# Designing a nanobody against a cyanobacterial ferredoxin domain

The target is a (2Fe-2S) ferredoxin domain-containing protein from unclassified Cyanobacteriota.

Target sequence: MGCSNKIIVCTRGKSCKKKDSPKVFKRLKKLIEESELENVFKVSSSDCFGLCKHGPVVRLKPDGLSYGGVNKDDCGEILSRHAKRRKPIKRLLLKKAR

Starting nanobody, numbered sequentially along the chain: QVQLQESGGGLVQPGGSLRLSCTASESDSLIGSMGWYRQISGKERELVARIYLYRPRIDYSDSVKGRFTITRDNTKNTVYLQMNSLKRGDTAVYYCNARVIRGDELQSIWGQGTQVTVSS

The two are predicted to dock like this:
């Protein structure tokens, strides 16, 4: 039974690159590795899913939610809330994407 | 901000035992690991034991393996260091440490230290 949370950062779209999405991806990856959280989180990058205007965008599975306007300083809070299975970060939460 | 509350130090004879405890305060920050370091007078602070909260890993220094055991109570954010078969060379100030994610950084948070003295 796989218990890992997937964190997907939309980095490969033209607009996502301009909004520092790669910096968010690198920061999450670094924190997960340094904190030994690889059993809890798998982080990956992806192509744009039409959300880059809200970027940087971070998507979470199996939770099924997306955050927008994420900066590197939010990374710790994202990891804490989702490792502890707490409520989403309301200020970052995007409406359910089509 | 995470704060650490330590207890359990004291004076003990060689061969004796002590149990240290360290409780981390409630916080939005994520604690990835907790452990104990010690500082023997005149020397640098050194790792004694560390337990990782999100993987099944425990590290011990070679000098304490088989004698010290670190355990965790997840319900209380507390770790314990059981120190058995104590030797004079274990005399030191013992510091609790937590590795905490805050913002975009992993930081060490330290307790105030607890003296352990092994003397006859």
């Amino acid at each position: 039974m796989g218990c890992s949370n997937k964190i997907i950062v939309c980095t490969r779209g033209k607009s996502c690159k301009k909004k520092d999405s790669p910096k968010v991806f690198k920061r999450l990856k670094k924190l997960i590795e340094e904190s030994e959280l690889e059993n809890v989180f798998k982080v990956s990058s992806s192509d744009c899913f039409g959300l880059c205007k809200h970027g940087p965008v971070v998507r979470l599975k199996p939770d099924g939610l997306s955050y927008g306007g994420v900066n590197k300083d939010d990374c710790g809070e994202i990891l804490s809330r989702h490792a502890k299975r707490r409520k989403p970060i309301k200020r970052l939460l995007l409406k359910k994407a089509r | 901000q995470v704060q650490l509350q330590e207890s359990g130090g004291g004076l003990v004879q060689p061969g004796g035992s002590l149990r240290l405890s360290c409780t981390a305060s409630e916080s939005d920050s994520l604690i990835g690991s907790m452990g104990w370091y010690r500082q023997i007078s005149g020397k640098e602070r050194e790792l004694v034991a560390r337990i990782y909260l999100y993987r099944p890993r425990i590290d011990y220094s070679d000098s304490v393996k088989g004698r010290f055991t670190i355990t965790r109570d997840n319900t209380k954010n507390t770790v314990y260091l059981q120190m058995n078969s104590l030797k004079r060379g274990d005399t030191a100030v013992y510091y609790c440490n937590a590795r905490v994610i805050r913002g975009d950084e992993l930081q060490s948070i330290w307790g105030q230290g607890t003296q352990v003295t092994v003397s006859s």

Every structure and binding outcome here comes from prediction, and none has been measured.

## Gly103 to Thr, Asp104 to Gln, Glu105 to Thr

What happens when the binder's CDR3 trades a glycine and two acids for neutral polar residues?

Result: The variant is a far poorer predicted binder than the start. Originally, Gly103 hydrogen-bonds backbone to backbone with target Gly76, and Asp104 forms salt bridges with target Arg27 and Lys72. The variant cannot be placed reliably, so which change matters is unclear.

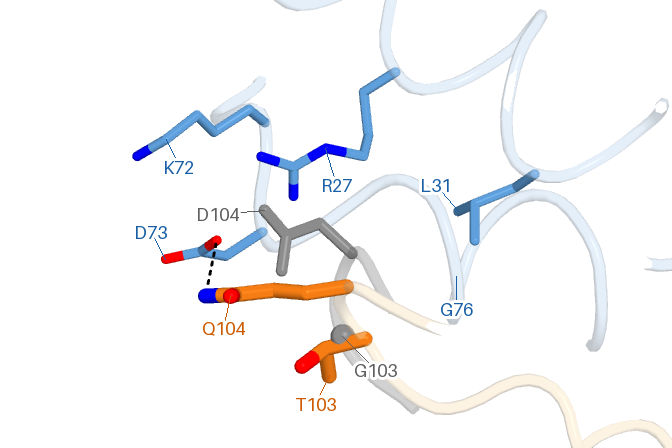
Asp104 to Gln and Gly103 to Thr near target Arg27, Lys72 and Gly76, with old side chains gray, new ones orange and target residues blue. Dashes in these pictures mark polar contacts in a single prediction; the discussion ignores those that don't recur across predictions.

## Ser29 to Glu

Does an extra negative charge in CDR1 matter?

Result: It is expected to help, and this variant becomes the running best. Binder residue 29 keeps its backbone hydrogen bond to target Lys84, while a backbone bond to target Ser80 passes from binder Asp28 to Leu30. Glutamate may suit the positive surroundings of target Lys84 and Arg86, although no new salt bridge appears.

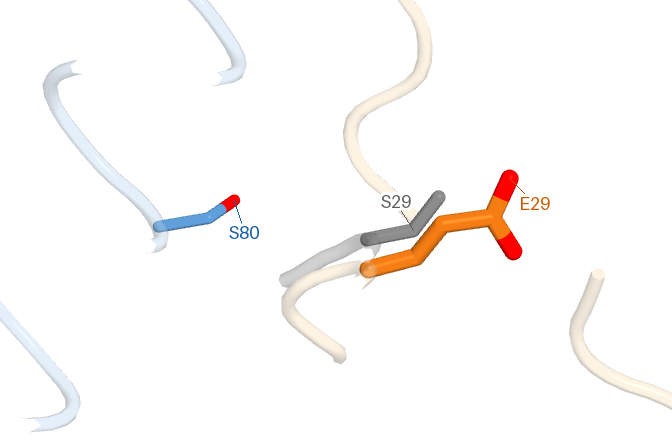
Ser29 to Glu, shown with target Ser80.

## Ser27 to Pro, Tyr54 to Ser, Asp104 to Ser

How does the binder fare with one mutation in each loop?

Result: It is predicted to bind more weakly than the running best. Pro27 preserves the backbone bond to target Lys84. Ser54 gives up tyrosine's packing against target Leu37 and Val40 for a backbone bond to Asn39. Ser104 loses the salt bridge to target Lys72 but hydrogen-bonds with Arg27 and Asp73. The new polar contacts may not repay the lost hydrophobic packing, though no mutation is isolated.

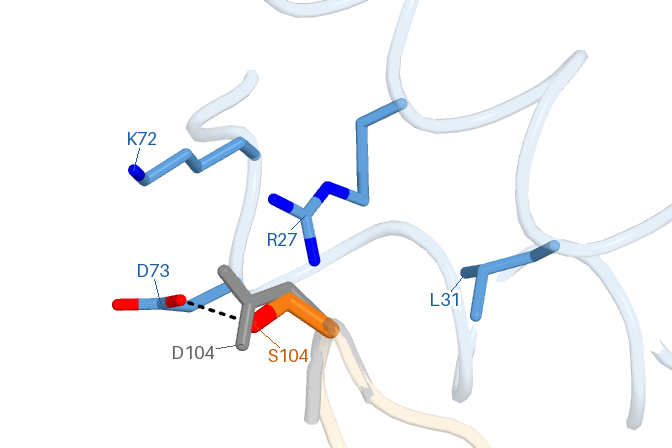
Asp104 to Ser beside target Arg27, Lys72 and Asp73.

## Ser27 to Asp, Arg55 to Tyr, Glu105 to Tyr

What if CDR1 gains an acid while two charged residues become tyrosines?

Result: The combination is expected to hurt badly. In the running best, Arg55 lies against target Glu36 and forms a salt bridge with it. Tyrosine cannot supply that charge, a plausible cause, but the variant has no dependable pose to inspect.

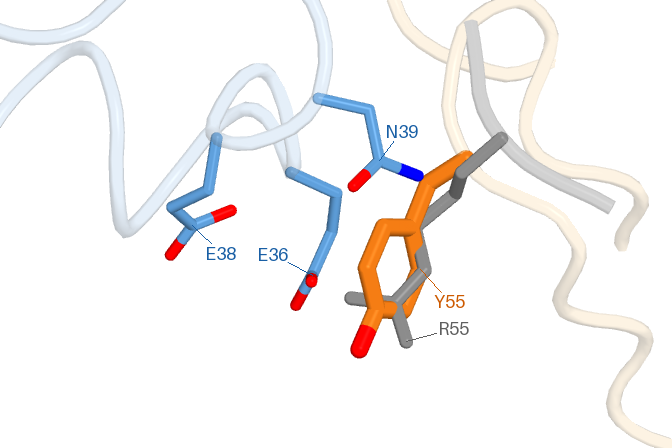
Arg55 to Tyr near target Glu36, Glu38 and Asn39.

## Glu29 to Tyr, Tyr52 to Arg, Arg55 to His, Asp104 to Arg

Suppose the loops become more positive overall: what follows?

Result: Predicted binding is far weaker, with no trustworthy arrangement of the complex. Binder residue 104 now carries the same charge as its former partner, target Lys72, and the mostly neutral His55 is unlikely to sustain a salt bridge to target Glu36. Either could contribute.

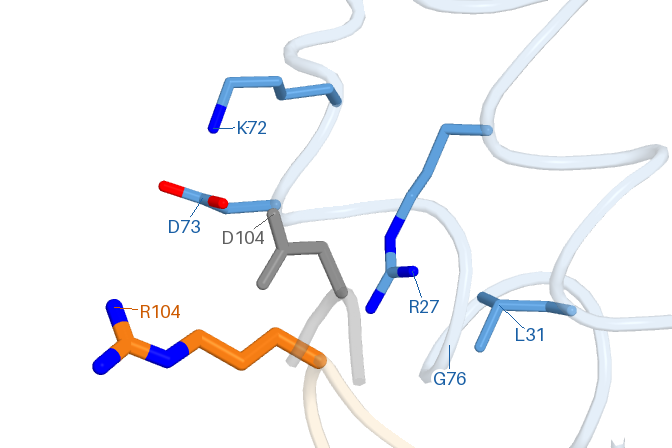
Asp104 to Arg with target Arg27, Lys72 and Asp73.

## Ser27 to Asn, Tyr54 to Ser, Arg55 to Glu, Asp104 to Glu

How does a charge reversal in CDR2 play out alongside three other mutations?

Result: The set is predicted to be severely damaging. The variant's placement is uncertain, but in the earlier pose Glu55 would face another acid, target Glu36. Serine at binder position 54 also lacks the ring that covers target Leu37 and Val40.

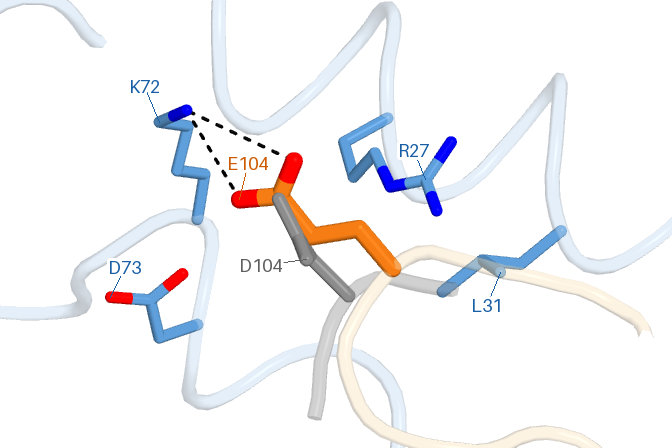
Asp104 to Glu near target Arg27, Lys72 and Asp73.

## Asp28 to Ser, Gly103 to Asp, Asp104 to Glu

What comes of shifting negative charge from CDR1 to CDR3?

Result: This is a much poorer predicted binder, and no convincing pose emerges. Serine cannot reproduce the salt bridge from Asp28 to target Arg86. A side chain at binder position 103 may also obstruct the close backbone approach to target Gly76.

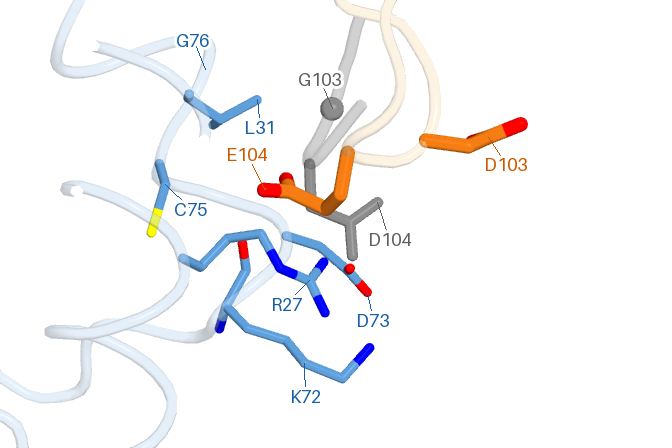
Asp104 to Glu and Gly103 to Asp beside target Lys72, Asp73 and Gly76.

## Leu30 to Phe, Ile101 to Val, Gly103 to Phe

How does the interface respond to resized nonpolar residues?

Result: These mutations are expected to hurt greatly. In the running best, Leu30 nestles among target Leu37, Ser80, Ala83 and Lys84, while Ile101 touches target Ser35, Gly76 and Leu79. The phenylalanines may crowd the interface and valine may leave a gap, but the modelled complex is too uncertain to say.

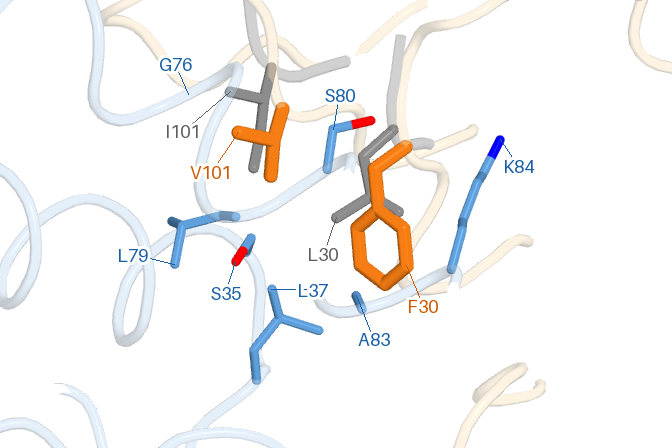
Leu30 to Phe and Ile101 to Val among target Leu37, Leu79, Ser80 and Ala83.

## Glu29 to Asp, Gly103 to Ser, Asp104 to Asn, Leu106 to Ile

What do four chemically conservative mutations add up to?

Result: The variant is predicted to bind far more weakly. Ser103 loses glycine's backbone bond to target Gly76, and Asn104 exchanges the salt bridge with target Lys72 for hydrogen bonds to Arg27 and Asp73. Asp29 still bonds to target Lys84, and Ile106 still touches target Glu34. Suspicion therefore falls on binder positions 103 and 104, without separating them.

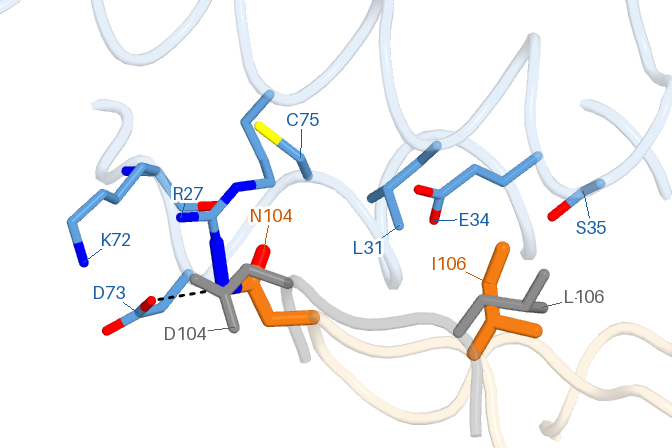
Asp104 to Asn and Leu106 to Ile with target Arg27, Leu31, Glu34 and Asp73.

## Tyr52 to Arg

What does a third binder arginine beside target Glu36 do?

Result: It makes a poorer predicted binder. Arg52 keeps tyrosine's packing against target Glu36 and adds a salt bridge, but binder Arg57 loses its own bridge to that residue. The arginines seem to compete for one carboxylate, crowding positive charge without adding a pairing overall.

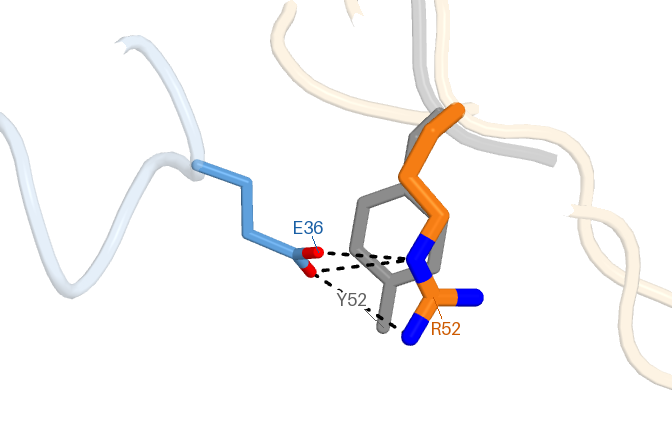
Tyr52 to Arg beside target Glu36.

## Leu30 to Thr, Gly32 to Glu, Tyr52 to Gly, Gly103 to Leu

What if two large side chains shrink while two glycines grow?

Result: The exchange is predicted to be highly damaging, leaving the binder without a well-defined position. It removes the leucine beside target Ala83 and the ring against target Glu36. It also adds bulk where the binder's glycines approach target Ser35 and Gly76, so lost packing and crowding are both possible causes.

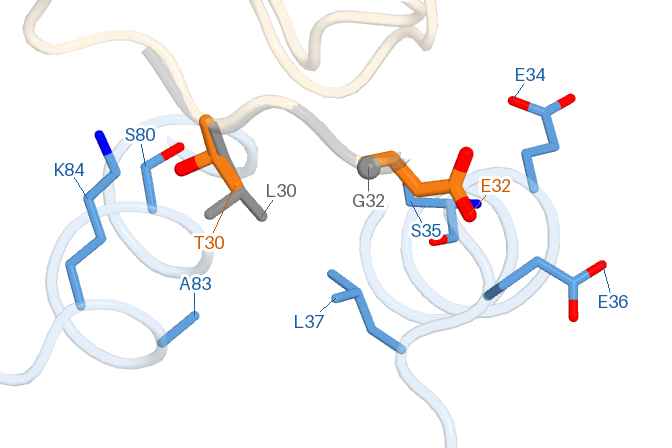
Leu30 to Thr and Gly32 to Glu, laid onto the earlier design's pose, near target Ser35, Leu37 and Ala83.

## Glu29 to Gln, Arg55 to Tyr, Gly103 to Arg, Asp104 to Tyr

Where does removing two acids and moving an arginine from CDR2 to CDR3 lead?

Result: Far weaker binding is predicted. The binder side chains that pair with target Glu36 and Lys72 both disappear, and arginine replaces the glycine facing target Gly76. These are likely liabilities, though no credible pose confirms them.

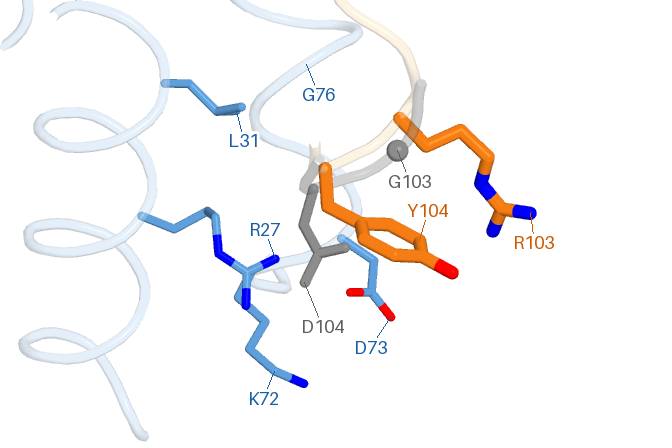
Asp104 to Tyr and Gly103 to Arg near target Arg27, Lys72 and Gly76.

## Asp28 to Glu, Ile31 to Thr, Gly32 to Thr, Tyr52 to Trp

How do a longer acid, two threonines and a larger ring fare together?

Result: The variant is predicted to bind more tightly and becomes the running best. Glu28 forms a salt bridge with target Arg81 instead of Arg86, plus a backbone bond to Ser80. Thr32 rests against target Ser35 and Leu37, where glycine only grazed Ser35. Trp52 keeps the packing against target Glu36 and adds a hydrogen bond, while residue 31 still makes no lasting contact. A closer fit probably contributes, but the credit belongs to the group.

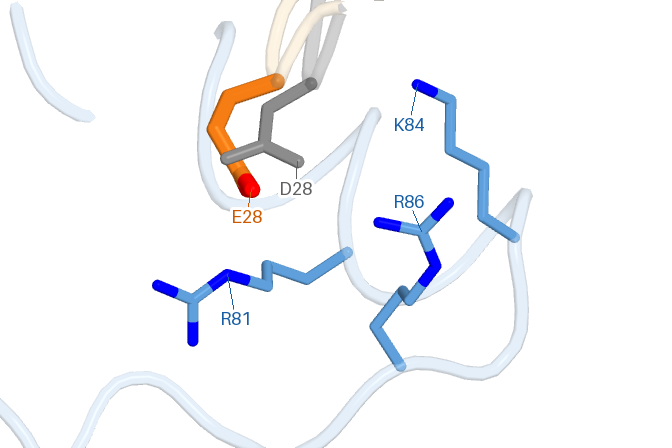
Asp28 to Glu with target Arg81, Lys84 and Arg86.

## Ser33 to Ala

Does this CDR1 hydroxyl matter?

Result: Its removal is predicted to be tolerated, with binding about unchanged. Neither serine nor alanine steadily touches the target, which may explain the indifference. The running best keeps Ser33.

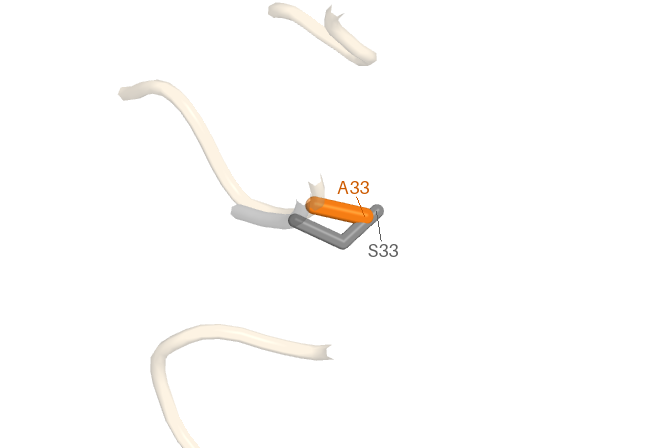
Ser33 to Ala, with no target residue close enough to draw.

## Ile58 to Glu, Asp104 to Pro, Gln107 to Ile

What happens when proline replaces a salt-bridging acid, alongside two mutations outside the contact surface?

Result: This is a better predicted binder, and all three mutations join the running best. Before the change, Asp104 pairs with target Arg27 and Lys72 but sits near the like-charged Asp73. Pro104 packs against all three and makes a backbone bond to Arg27. Relief of repulsion and a stiffer loop may help, although serine made similar contacts in a variant that fared worse. Binder positions 58 and 107 make no steady contact before or after, yet could contribute indirectly.

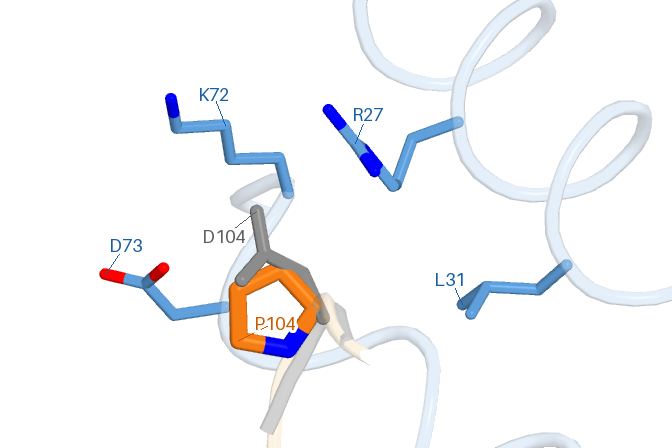
Asp104 to Pro beside target Arg27, Lys72 and Asp73.

## Gly103 to Asn

What does an amide side chain at this CDR3 position do on its own?

Result: It is expected to hurt. Asn103 hydrogen-bonds to the backbones of target Asp73, Gly76 and Glu77, but glycine's backbone-to-backbone bond is gone. In CDR1, Glu28, Leu30 and Thr32 lose contacts with target Ser80, Leu79 and Leu37, respectively. Making room for the side chain seems to shift the binder, at a cost to another loop.

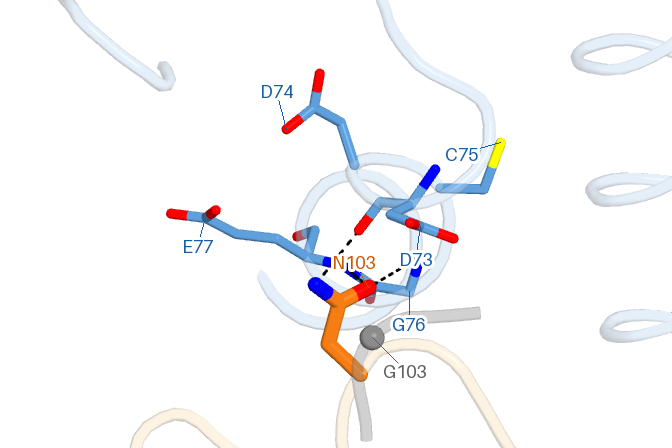
Gly103 to Asn with target Asp73, Gly76 and Glu77.

## The resulting nanobody

The overall best design carries Asp28 to Glu, Ser29 to Glu, Ile31 to Thr, Gly32 to Thr, Tyr52 to Trp, Ile58 to Glu, Asp104 to Pro and Gln107 to Ile. It is a far better predicted binder than the start, with a confidently modelled interface.

Final sequence: QVQLQESGGGLVQPGGSLRLSCTASESEELTTSMGWYRQISGKERELVARIWLYRPREDYSDSVKGRFTITRDNTKNTVYLQMNSLKRGDTAVYYCNARVIRGPELISIWGQGTQVTVSS

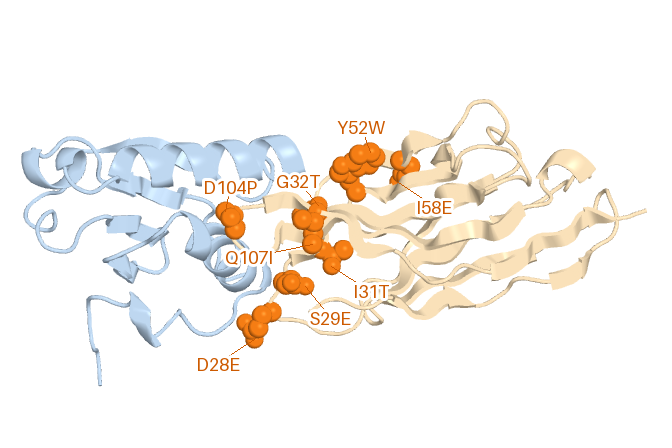
The whole final complex, with the target pale blue, the binder pale orange and side chains that differ from the start as orange spheres.

## What this target wants from a binder

In CDR1, the predictions favor glutamates at 26, 28 and 29 near target Arg81, Lys84 and Arg86, with backbone bonds to Ser80 and Lys84. Binder Leu30 supplies hydrophobic packing against that helix, and the compact Thr32 reaches target Ser35 and Leu37.

In CDR2, they favor an aromatic residue at 52 and arginines at 55 and 57 around target Glu36, with Tyr54 covering target Leu37 and Val40. In CDR3, they favor glycine at 103 against target Gly76 and proline at 104, while the nonpolar Ile101 and Leu106 touch target Leu31 and Glu34. Most of these preferences rest on grouped mutations or modelled contacts alone.

The clearest things to avoid are a side chain at 103 and another arginine at 52, since single mutations at both weaken predicted binding despite adding local polar contacts. Replacing Leu30, Tyr54 or Arg55 also looks risky: every such variant is a poorer predicted binder, though each carries other mutations too.